The target is a DUF2249 domain-containing protein from Amycolatopsis: MVTELQLDGRARAEANARLIAFASGPLTEYLSAADRVLNATAAGAPATRLLVRALRRIQDAVLHSVDELRMLLDGGELDGAEVLDVREIPHGTRHPRIFGRYARLAPGESFVLVNNHDPKPLRREFTATHGEDFTWEYVESGPEKWRVRIGRAAVPA

The starting design is a 65-residue minibinder: MNIIEELIKGLEEFFKEEKEFYKDVEKSSPEEAKKKLKKNQKKLLDFFDDTDNSVFKELKKLLKR

The two are predicted to dock like this:
């Protein structure tokens, strides 16, 4: 229990830190700017148009930051749970996310992939890319739900 | 199902609509503009109330006033 939670906890902590940085930076700046627009509007202040213009610049910065979060997610850098379920992810984007999650494993760590088909093409890519450095264990073998434990080989002590 | 994917999708959708929202606010009476602005801020904060227990809770704490 404790050792396995520590391994999953690290990847989860890394992902959470990125989301916290977004919330404490760009998103907080948006809310502060939105408050200024609300207060100026309620008071009928002449500066309301300037505040809306400033808010729209902050909105553009927030959208850019959300695009960056999307790129991190698609690259597997925001996945931190022991289980990575890709059944609702478009087929063409599954492999980059799975490989990104794998790249964050320490030696001896693993995660469980959940897929709607036997991921044979993925296994071939893992073999081609990582040789014998990965482990592959079927936990559930269909027909409609496939679970595979994908791991990084332990370093000899 | 993936909670972080749900978060990012919700943020994308919220901010995609914001430019047209503020145009609509500028065309509204002062009383209607105030109501729309309050509702929009609540909409964003309420989005974080649909949380399981970790990431959304921490984000909500950072955004509270």
């Amino acid at each position: 229990m404790v050792t396995e939670l520590q391994l999953d906890g690290r990847a989860r902590a890394e992902a959470n830190a990125r989301l916290i940085a977004f919330a404490s930076g760009p998103l907080t700046e948006y809310l502060s700017a939105a408050d200024r627009v609300l207060n100026a509007t309620a008071a009928g202040a002449p500066a309301t148009r300037l505040l809306v213009r400033a808010l729209r610049r902050i909105q553009d910065a927030v959208l850019h930051s959300v695009d960056e979060l999307r790129m991190l997610l698609d690259g597997g850098e925001l996945d931190g749970a022991e289980v990575l379920d890709v059944r609702e992810i478009p087929h063409g984007t599954r492999h980059p996310r799975i490989f990104g999650r794998y790249a964050r494993l320490a030696p001896g760590e693993s995660f469980v992939l959940v897929n709607n088909h036997d991921p044979k093409p993925l296994r071939r890519e893992f073999t081609a890319t990582h040789g014998e450095d990965f482990t592959w264990e079927y936990v559930e073998s269909g027909p409609e739900k496939w679970r595979v434990r994908i791991g990084r080989a332990a370093v000899p002590a | 199902m993936n909670i972080i994917e749900e978060l990012i999708k919700g943020l994308e959708e919220f901010f995609k609509e914001e430019k047209e929202f503020y145009k609509d606010v500028e065309k509204s009476s002062p009383e209607e503009a105030k109501k729309k602005l309050k509702k929009n801020q609540k909409k964003l904060l309420d989005f974080f109330d649909d949380t399981d227990n970790s990431v959304f809770k921490e984000l909500k704490k950072l955004l509270k006033r």

The site is largely helical, with nonpolar target residues such as Leu19, Leu27, Leu31 and Val66 alongside the polar groups of Tyr30, Asp35, Gln59 and Arg70. The binder meets it with three helices. All structures and binding outcomes here are computational estimates, and none has been measured. Each trial mutates the best binder so far, called the parent sequence, and is judged against it.

## Trial 1

Problem: What does E5I do in binder helix 1?

Solution: It is predicted to diminish binding. Isoleucine still touches target Leu73 but cannot replace glutamate's salt bridges to target Arg70 and Arg97, and the binder shifts. This spot seems to prefer a polar side chain.

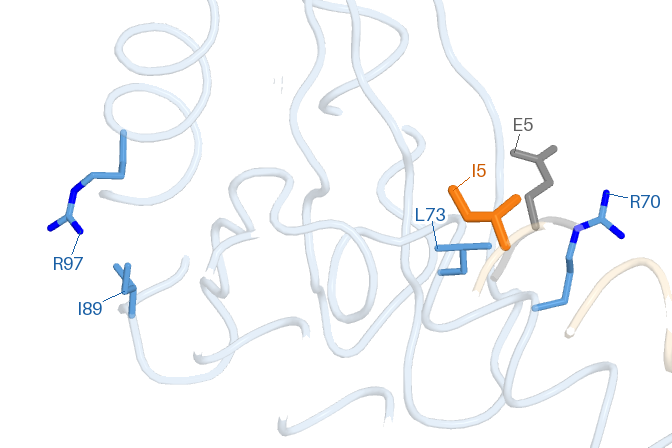
E5I is shown with the old side chain gray, the new one orange, and target Arg70, Leu73 and Arg97 blue. Only one of the repeated predictions is pictured each time, with dashes for its possible hydrogen bonds; the description keeps to bonds found in a majority of the models.

## Trial 2

Problem: How does R65P, at the binder's C-terminus, fare?

Solution: The predicted effect is neutral, so the parent sequence stays. Proline gives up a salt bridge to target Asp35 and a hydrogen bond to the backbone of target Leu31, suggesting that these terminal contacts contribute little.

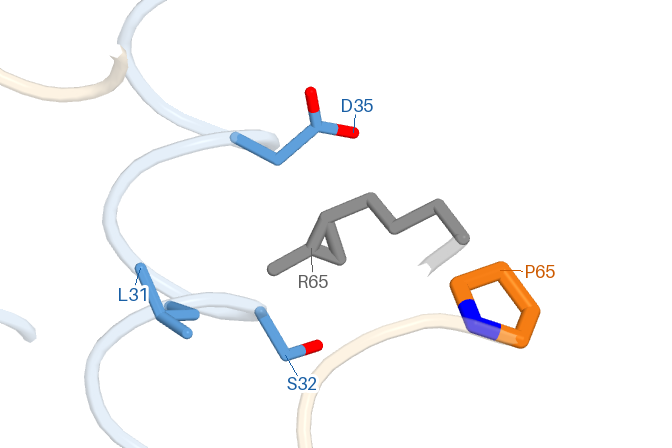
R65P is shown with target Leu31, Ser32 and Asp35.

## Trial 3

Problem: What follows from Y22R in helix 1?

Solution: The predicted effect is strongly negative. Binder Tyr22 hydrogen-bonds to target Tyr30 and rests against target Leu55 and Gln59, whereas the arginine variant cannot be placed reliably. A flexible, charged chain probably substitutes poorly for the ring.

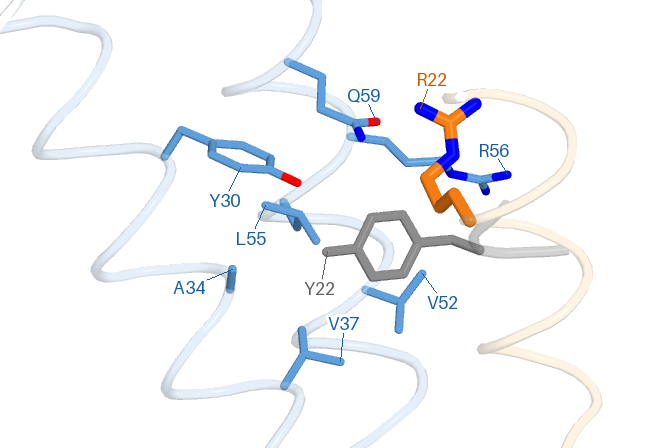
Y22R is overlaid on the parent pose near target Tyr30, Leu55, Arg56 and Gln59.

## Trial 4

Problem: N2D adds a negative charge to the binder's opening loop. What happens?

Solution: It is predicted to diminish binding sharply. A hydrogen bond to target Asp79 gives way to a salt bridge with target Arg12, while binder Ile4, Glu5 and Phe14 lose contacts. The new pairing may pull helix 1 from better interactions.

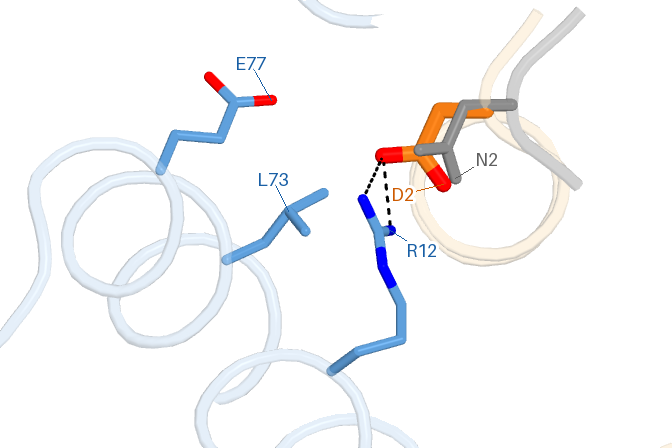
N2D is shown with target Arg12, Leu73 and Glu77, with the old binder laid onto the new pose.

## Trial 5

Problem: What is the effect of I4S, early in helix 1?

Solution: The predicted effect is negative. Isoleucine nestles against target Leu19 and Leu78, but serine only grazes target Leu73, and the binder moves. Serine is probably too small and polar for this leucine patch.

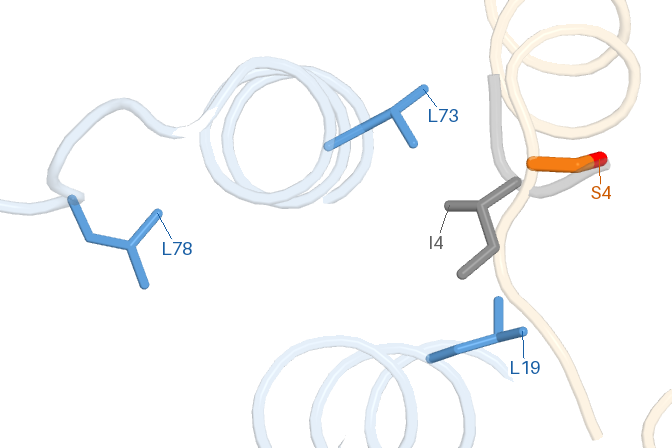
I4S appears with target Leu19, Leu73 and Leu78.

## Trial 6

Problem: F14Y adds a hydroxyl in helix 1. What results?

Solution: Predicted binding is essentially unchanged, and the mutation is not kept. The ring stays against target Tyr30 and gains a hydrogen bond to it. Contacts lost by binder Gln41 and Leu44 may offset that gain.

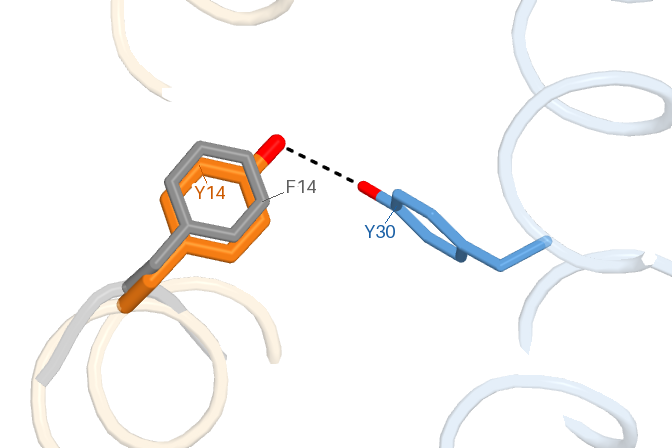
F14Y is drawn beside target Tyr30.

## Trial 7

Problem: How does I8N + E26F + L63I, spanning helices 1 and 3, fare?

Solution: The predicted effect is strongly negative, with no dependable docking arrangement. In the parent sequence, Ile8 lies against target Leu69, Arg70 and Leu73, binder Leu63 meets target Leu27 and Leu31, and binder Glu26 skims target Val52. Polar asparagine in a greasy patch is a plausible cause, but no mutation is isolated.

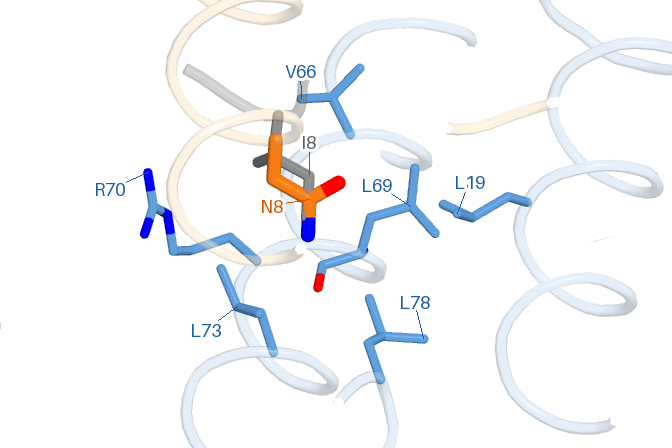
I8N is overlaid on the parent pose near target Leu69, Arg70 and Leu73.

## Trial 8

Problem: What does K19H do in helix 1?

Solution: It is predicted to diminish binding. Lysine only brushes target Gln59, and histidine only brushes target Arg56, so direct contacts explain little. The cost may lie elsewhere, as binder Glu5 loses its salt bridge to target Arg97 and binder Glu18 its hydrogen bond to target Tyr30.

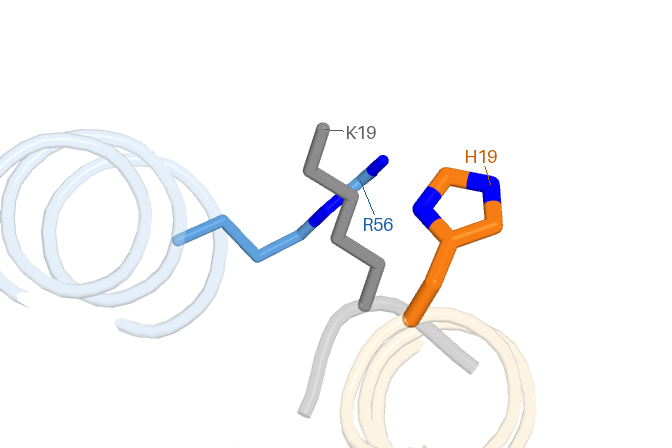
K19H is shown near target Arg56, with the old binder laid onto the new pose.

## Trial 9

Problem: E18L makes a helix 1 position nonpolar. What follows?

Solution: The predicted effect is neutral, and the parent sequence stands. Leucine loses glutamate's hydrogen bond to target Tyr30 but leans on that residue and target Gln59, so nonpolar contact may compensate.

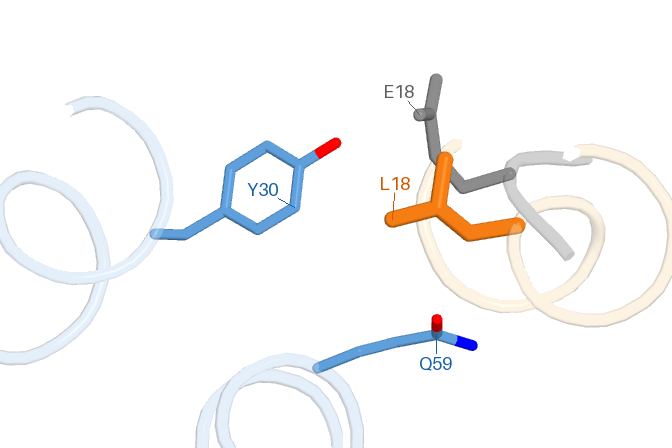
E18L is shown with target Tyr30 and Gln59.

## Trial 10

Problem: E18D shortens the same side chain. What follows?

Solution: It is predicted to boost binding and joins the parent sequence. Binder Asp18 keeps the hydrogen bond to target Tyr30, packs against it, and adds side-chain and backbone hydrogen bonding with target Gln59. Binder Tyr22 trades its bond to target Tyr30 for contact with target Val37 and Val52. The shorter acid seems to allow a closer fit.

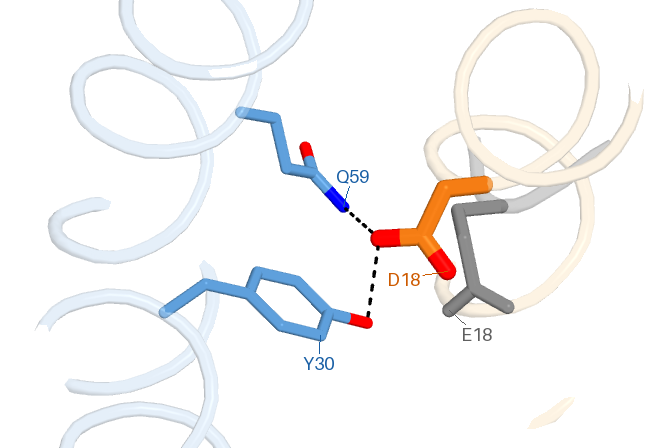
E18D is shown with target Tyr30 and Gln59.

## Trial 11

Problem: What comes of F15H + P30A + L37F, in helices 1 and 2?

Solution: The combination is predicted to diminish binding greatly, and no trustworthy complex emerges. Binder Phe15 normally sits against target Leu27, Tyr30 and Val62, and binder Leu37 against target Val37, Leu38 and Thr41, while binder Pro30 is peripheral. Histidine's polarity or phenylalanine's bulk could be responsible, but their effects cannot be separated.

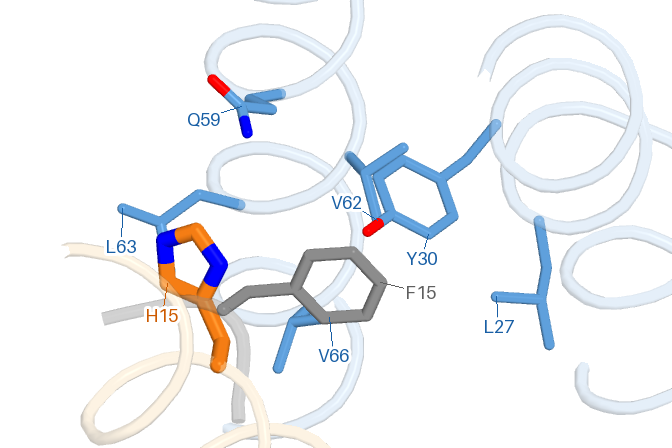
F15H is overlaid on the parent pose among target Leu27, Tyr30 and Val62.

## Trial 12

Problem: E5Q removes a charge from helix 1. How does it fare?

Solution: Predicted binding holds level, so the parent sequence stays. Glutamine keeps contact with target Leu73 and replaces the salt bridge to target Arg97 with a hydrogen bond. Alongside E5I, this suggests that polarity matters more here than charge.

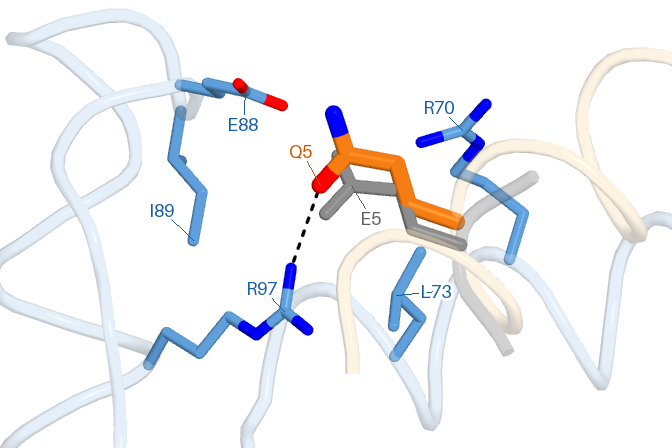
E5Q appears with target Arg70, Leu73 and Arg97.

## Trial 13

Problem: What does I4M do in helix 1?

Solution: The predicted effect is negative. Methionine touches target Leu19 instead of Leu78, and binder Asp18 loses a hydrogen bond to target Gln59. Since serine also falls short, isoleucine's branched shape may matter along with its hydrophobicity.

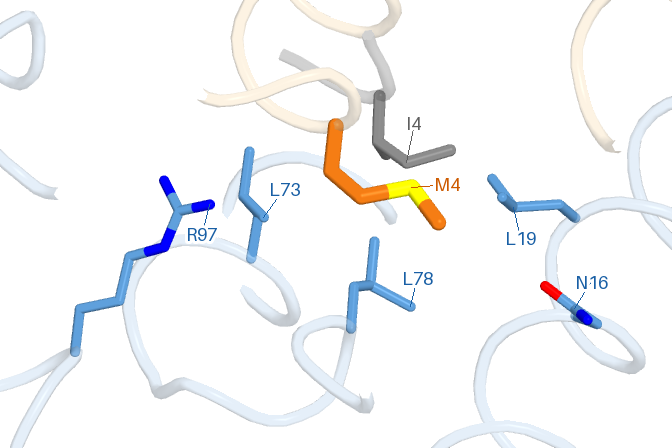
I4M is drawn with target Leu19, Leu73 and Leu78.

## Trial 14

Problem: Q41Y puts a ring in helix 2. What happens?

Solution: It is predicted to diminish binding. A hydrogen bond to target Asp35 is exchanged for contact with target Leu31, and binder Asp18 loses hydrogen bonds to target Tyr30 and Gln59. The larger side chain may disturb how the neighbouring helix sits.

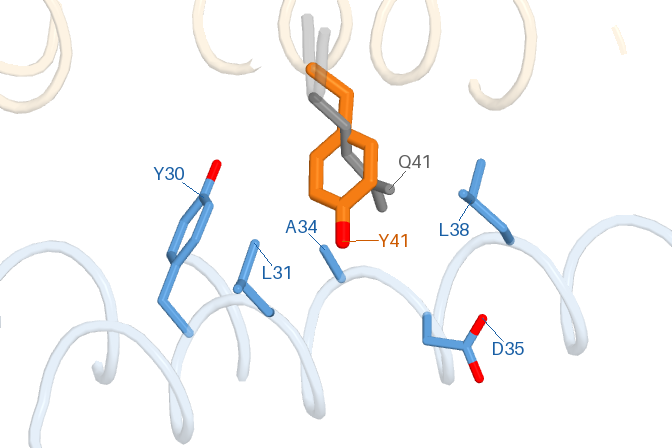
Q41Y appears with target Tyr30, Leu31 and Asp35.

## Trial 15

Problem: What is the effect of I8L in helix 1?

Solution: The predicted effect is neutral, and isoleucine stays. Both isomers reach target Leu69, Arg70 and Leu73, so this patch appears to tolerate either branching pattern.

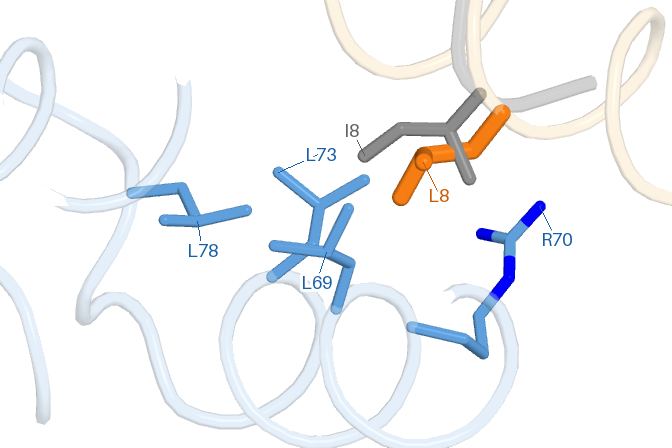
I8L is shown with target Leu69, Arg70 and Leu73.

## Trial 16

Problem: E5Q + L37V + F56M alters each helix. What results?

Solution: The predicted effect is positive, and all three mutations enter the parent sequence. Binder Gln5 keeps target Leu73 but lacks the salt bridge to target Arg97. Binder Val37 retains target Leu38 while releasing target Val37 and Thr41, and binder position 56 has no lasting contact before or after. Elsewhere, binder Glu26, Ala33 and Leu62 gain contact with target Arg49, Thr41 and Ile20, respectively. The helices may settle better, though no single mutation can take the credit.

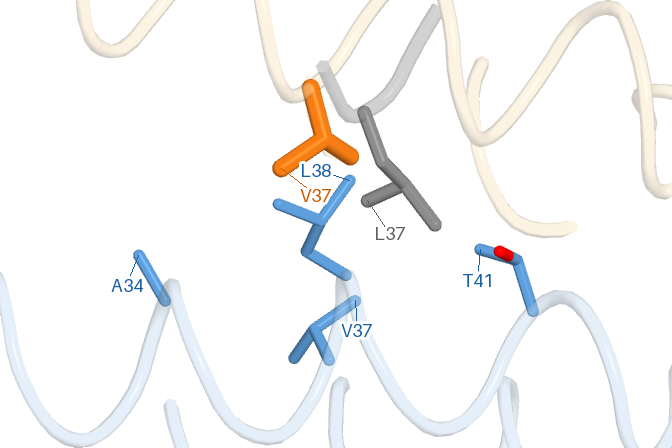
L37V is drawn with target Val37, Leu38 and Thr41.

## Trial 17

Problem: How does Q5I + F14V + K16V, all in helix 1, fare?

Solution: It is predicted to diminish binding severely. Binder Ile5 keeps target Leu73 and adds target Arg149, but binder Val14 loses the ring's contact with target Tyr30, and binder Val16 loses a faint touch on target Leu63. The binder shifts, and its Asp18 parts from target Tyr30. Uncovering that tyrosine may contribute, as may isoleucine at position 5.

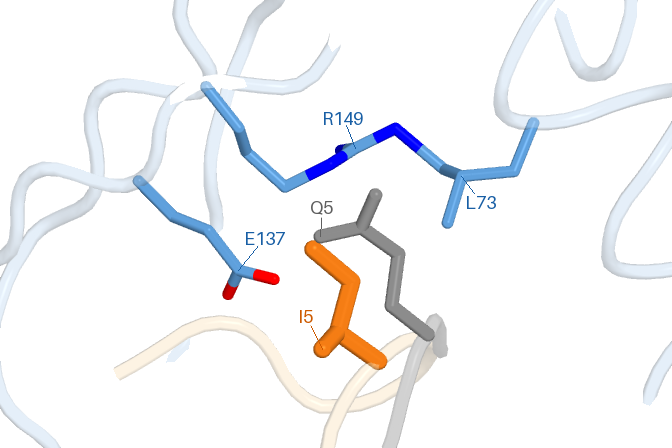
Q5I appears with target Leu73, Glu137 and Arg149.

## Trial 18

Problem: What follows from D18Y + D52F + N53A, in helix 1 and the loop before helix 3?

Solution: The predicted effect is strongly negative, leaving the binder's placement uncertain. In the parent sequence, Asp52 just reaches target Ala106, and binder Asn53 grazes target Glu82 and Glu109. Losing the hydrogen bonds of binder Asp18 is a possible cause, although the loop mutations could also upset the fold.

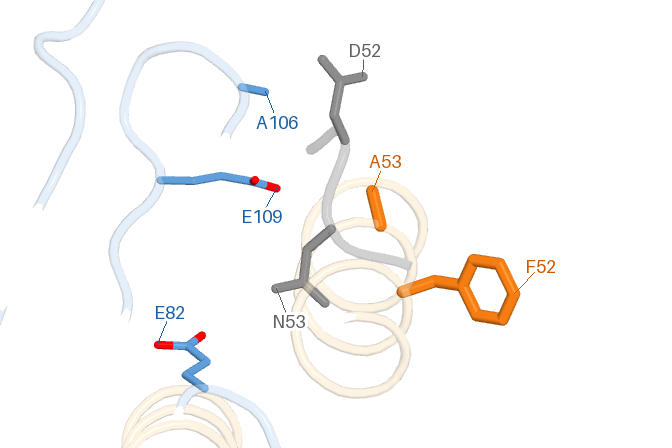
D52F + N53A is overlaid on the parent pose near target Glu82, Ala106 and Glu109.

## Trial 19

Problem: What does D52L + L63V + R65N do in helix 3 and its flanking loops?

Solution: It is predicted to diminish binding greatly, with no reliable bound arrangement. Beforehand, binder Leu63 fits against target Ala23, Leu27 and Leu31, binder Arg65 pairs with target Asp35, and binder Asp52 is marginal. Because R65P is tolerated, shortening binder Leu63 or altering Asp52 seems the likelier cause, but neither is tested alone.

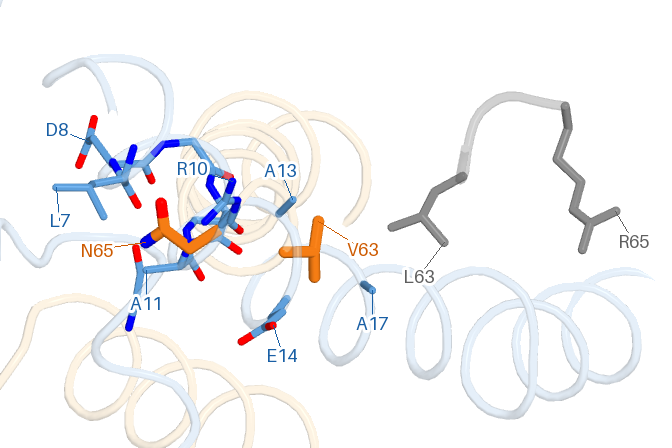
L63V + R65N is overlaid on the parent pose, with target Arg10, Arg12 and Glu14 among the residues drawn.

## The resulting design

The best design carries E5Q + E18D + L37V + F56M and is predicted to bind far better than the start, with a confidently modelled interface: MNIIQELIKGLEEFFKEDKEFYKDVEKSSPEEAKKKVKKNQKKLLDFFDDTDNSVMKELKKLLKR

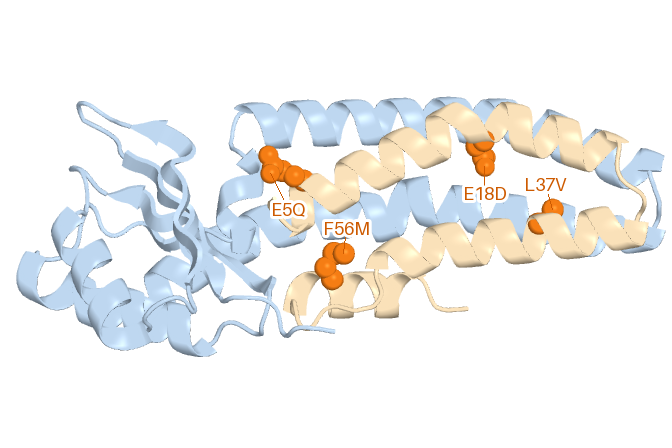
The final complex has the target in pale blue and the binder in pale orange, with side chains that differ from the start as orange spheres.

The predictions favor a hydrophobic binder face with well-placed polar groups. On helix 1, that means isoleucine at position 4, isoleucine or leucine at 8, and aromatic rings at 14 and 22, facing target Tyr30 and Leu55, respectively. Binder Leu11, Phe15, Leu44, Phe48, Leu59 and Leu63 complete the modelled nonpolar surface, though none is tested alone.

Among polar binder positions, the predictions favor a short aspartate at 18 for target Tyr30 and Gln59, glutamine at 41 for target Asp35, and glutamine or glutamate at 5, with Asn2 and Lys19 retained. Binder Val37 and Met56 have support only together with Gln5. The changes to avoid are aspartate at 2, serine or methionine at 4, isoleucine at 5, histidine at 19, arginine at 22 and tyrosine at 41, and probably any that shrink the central hydrophobic side chains or make them strongly polar.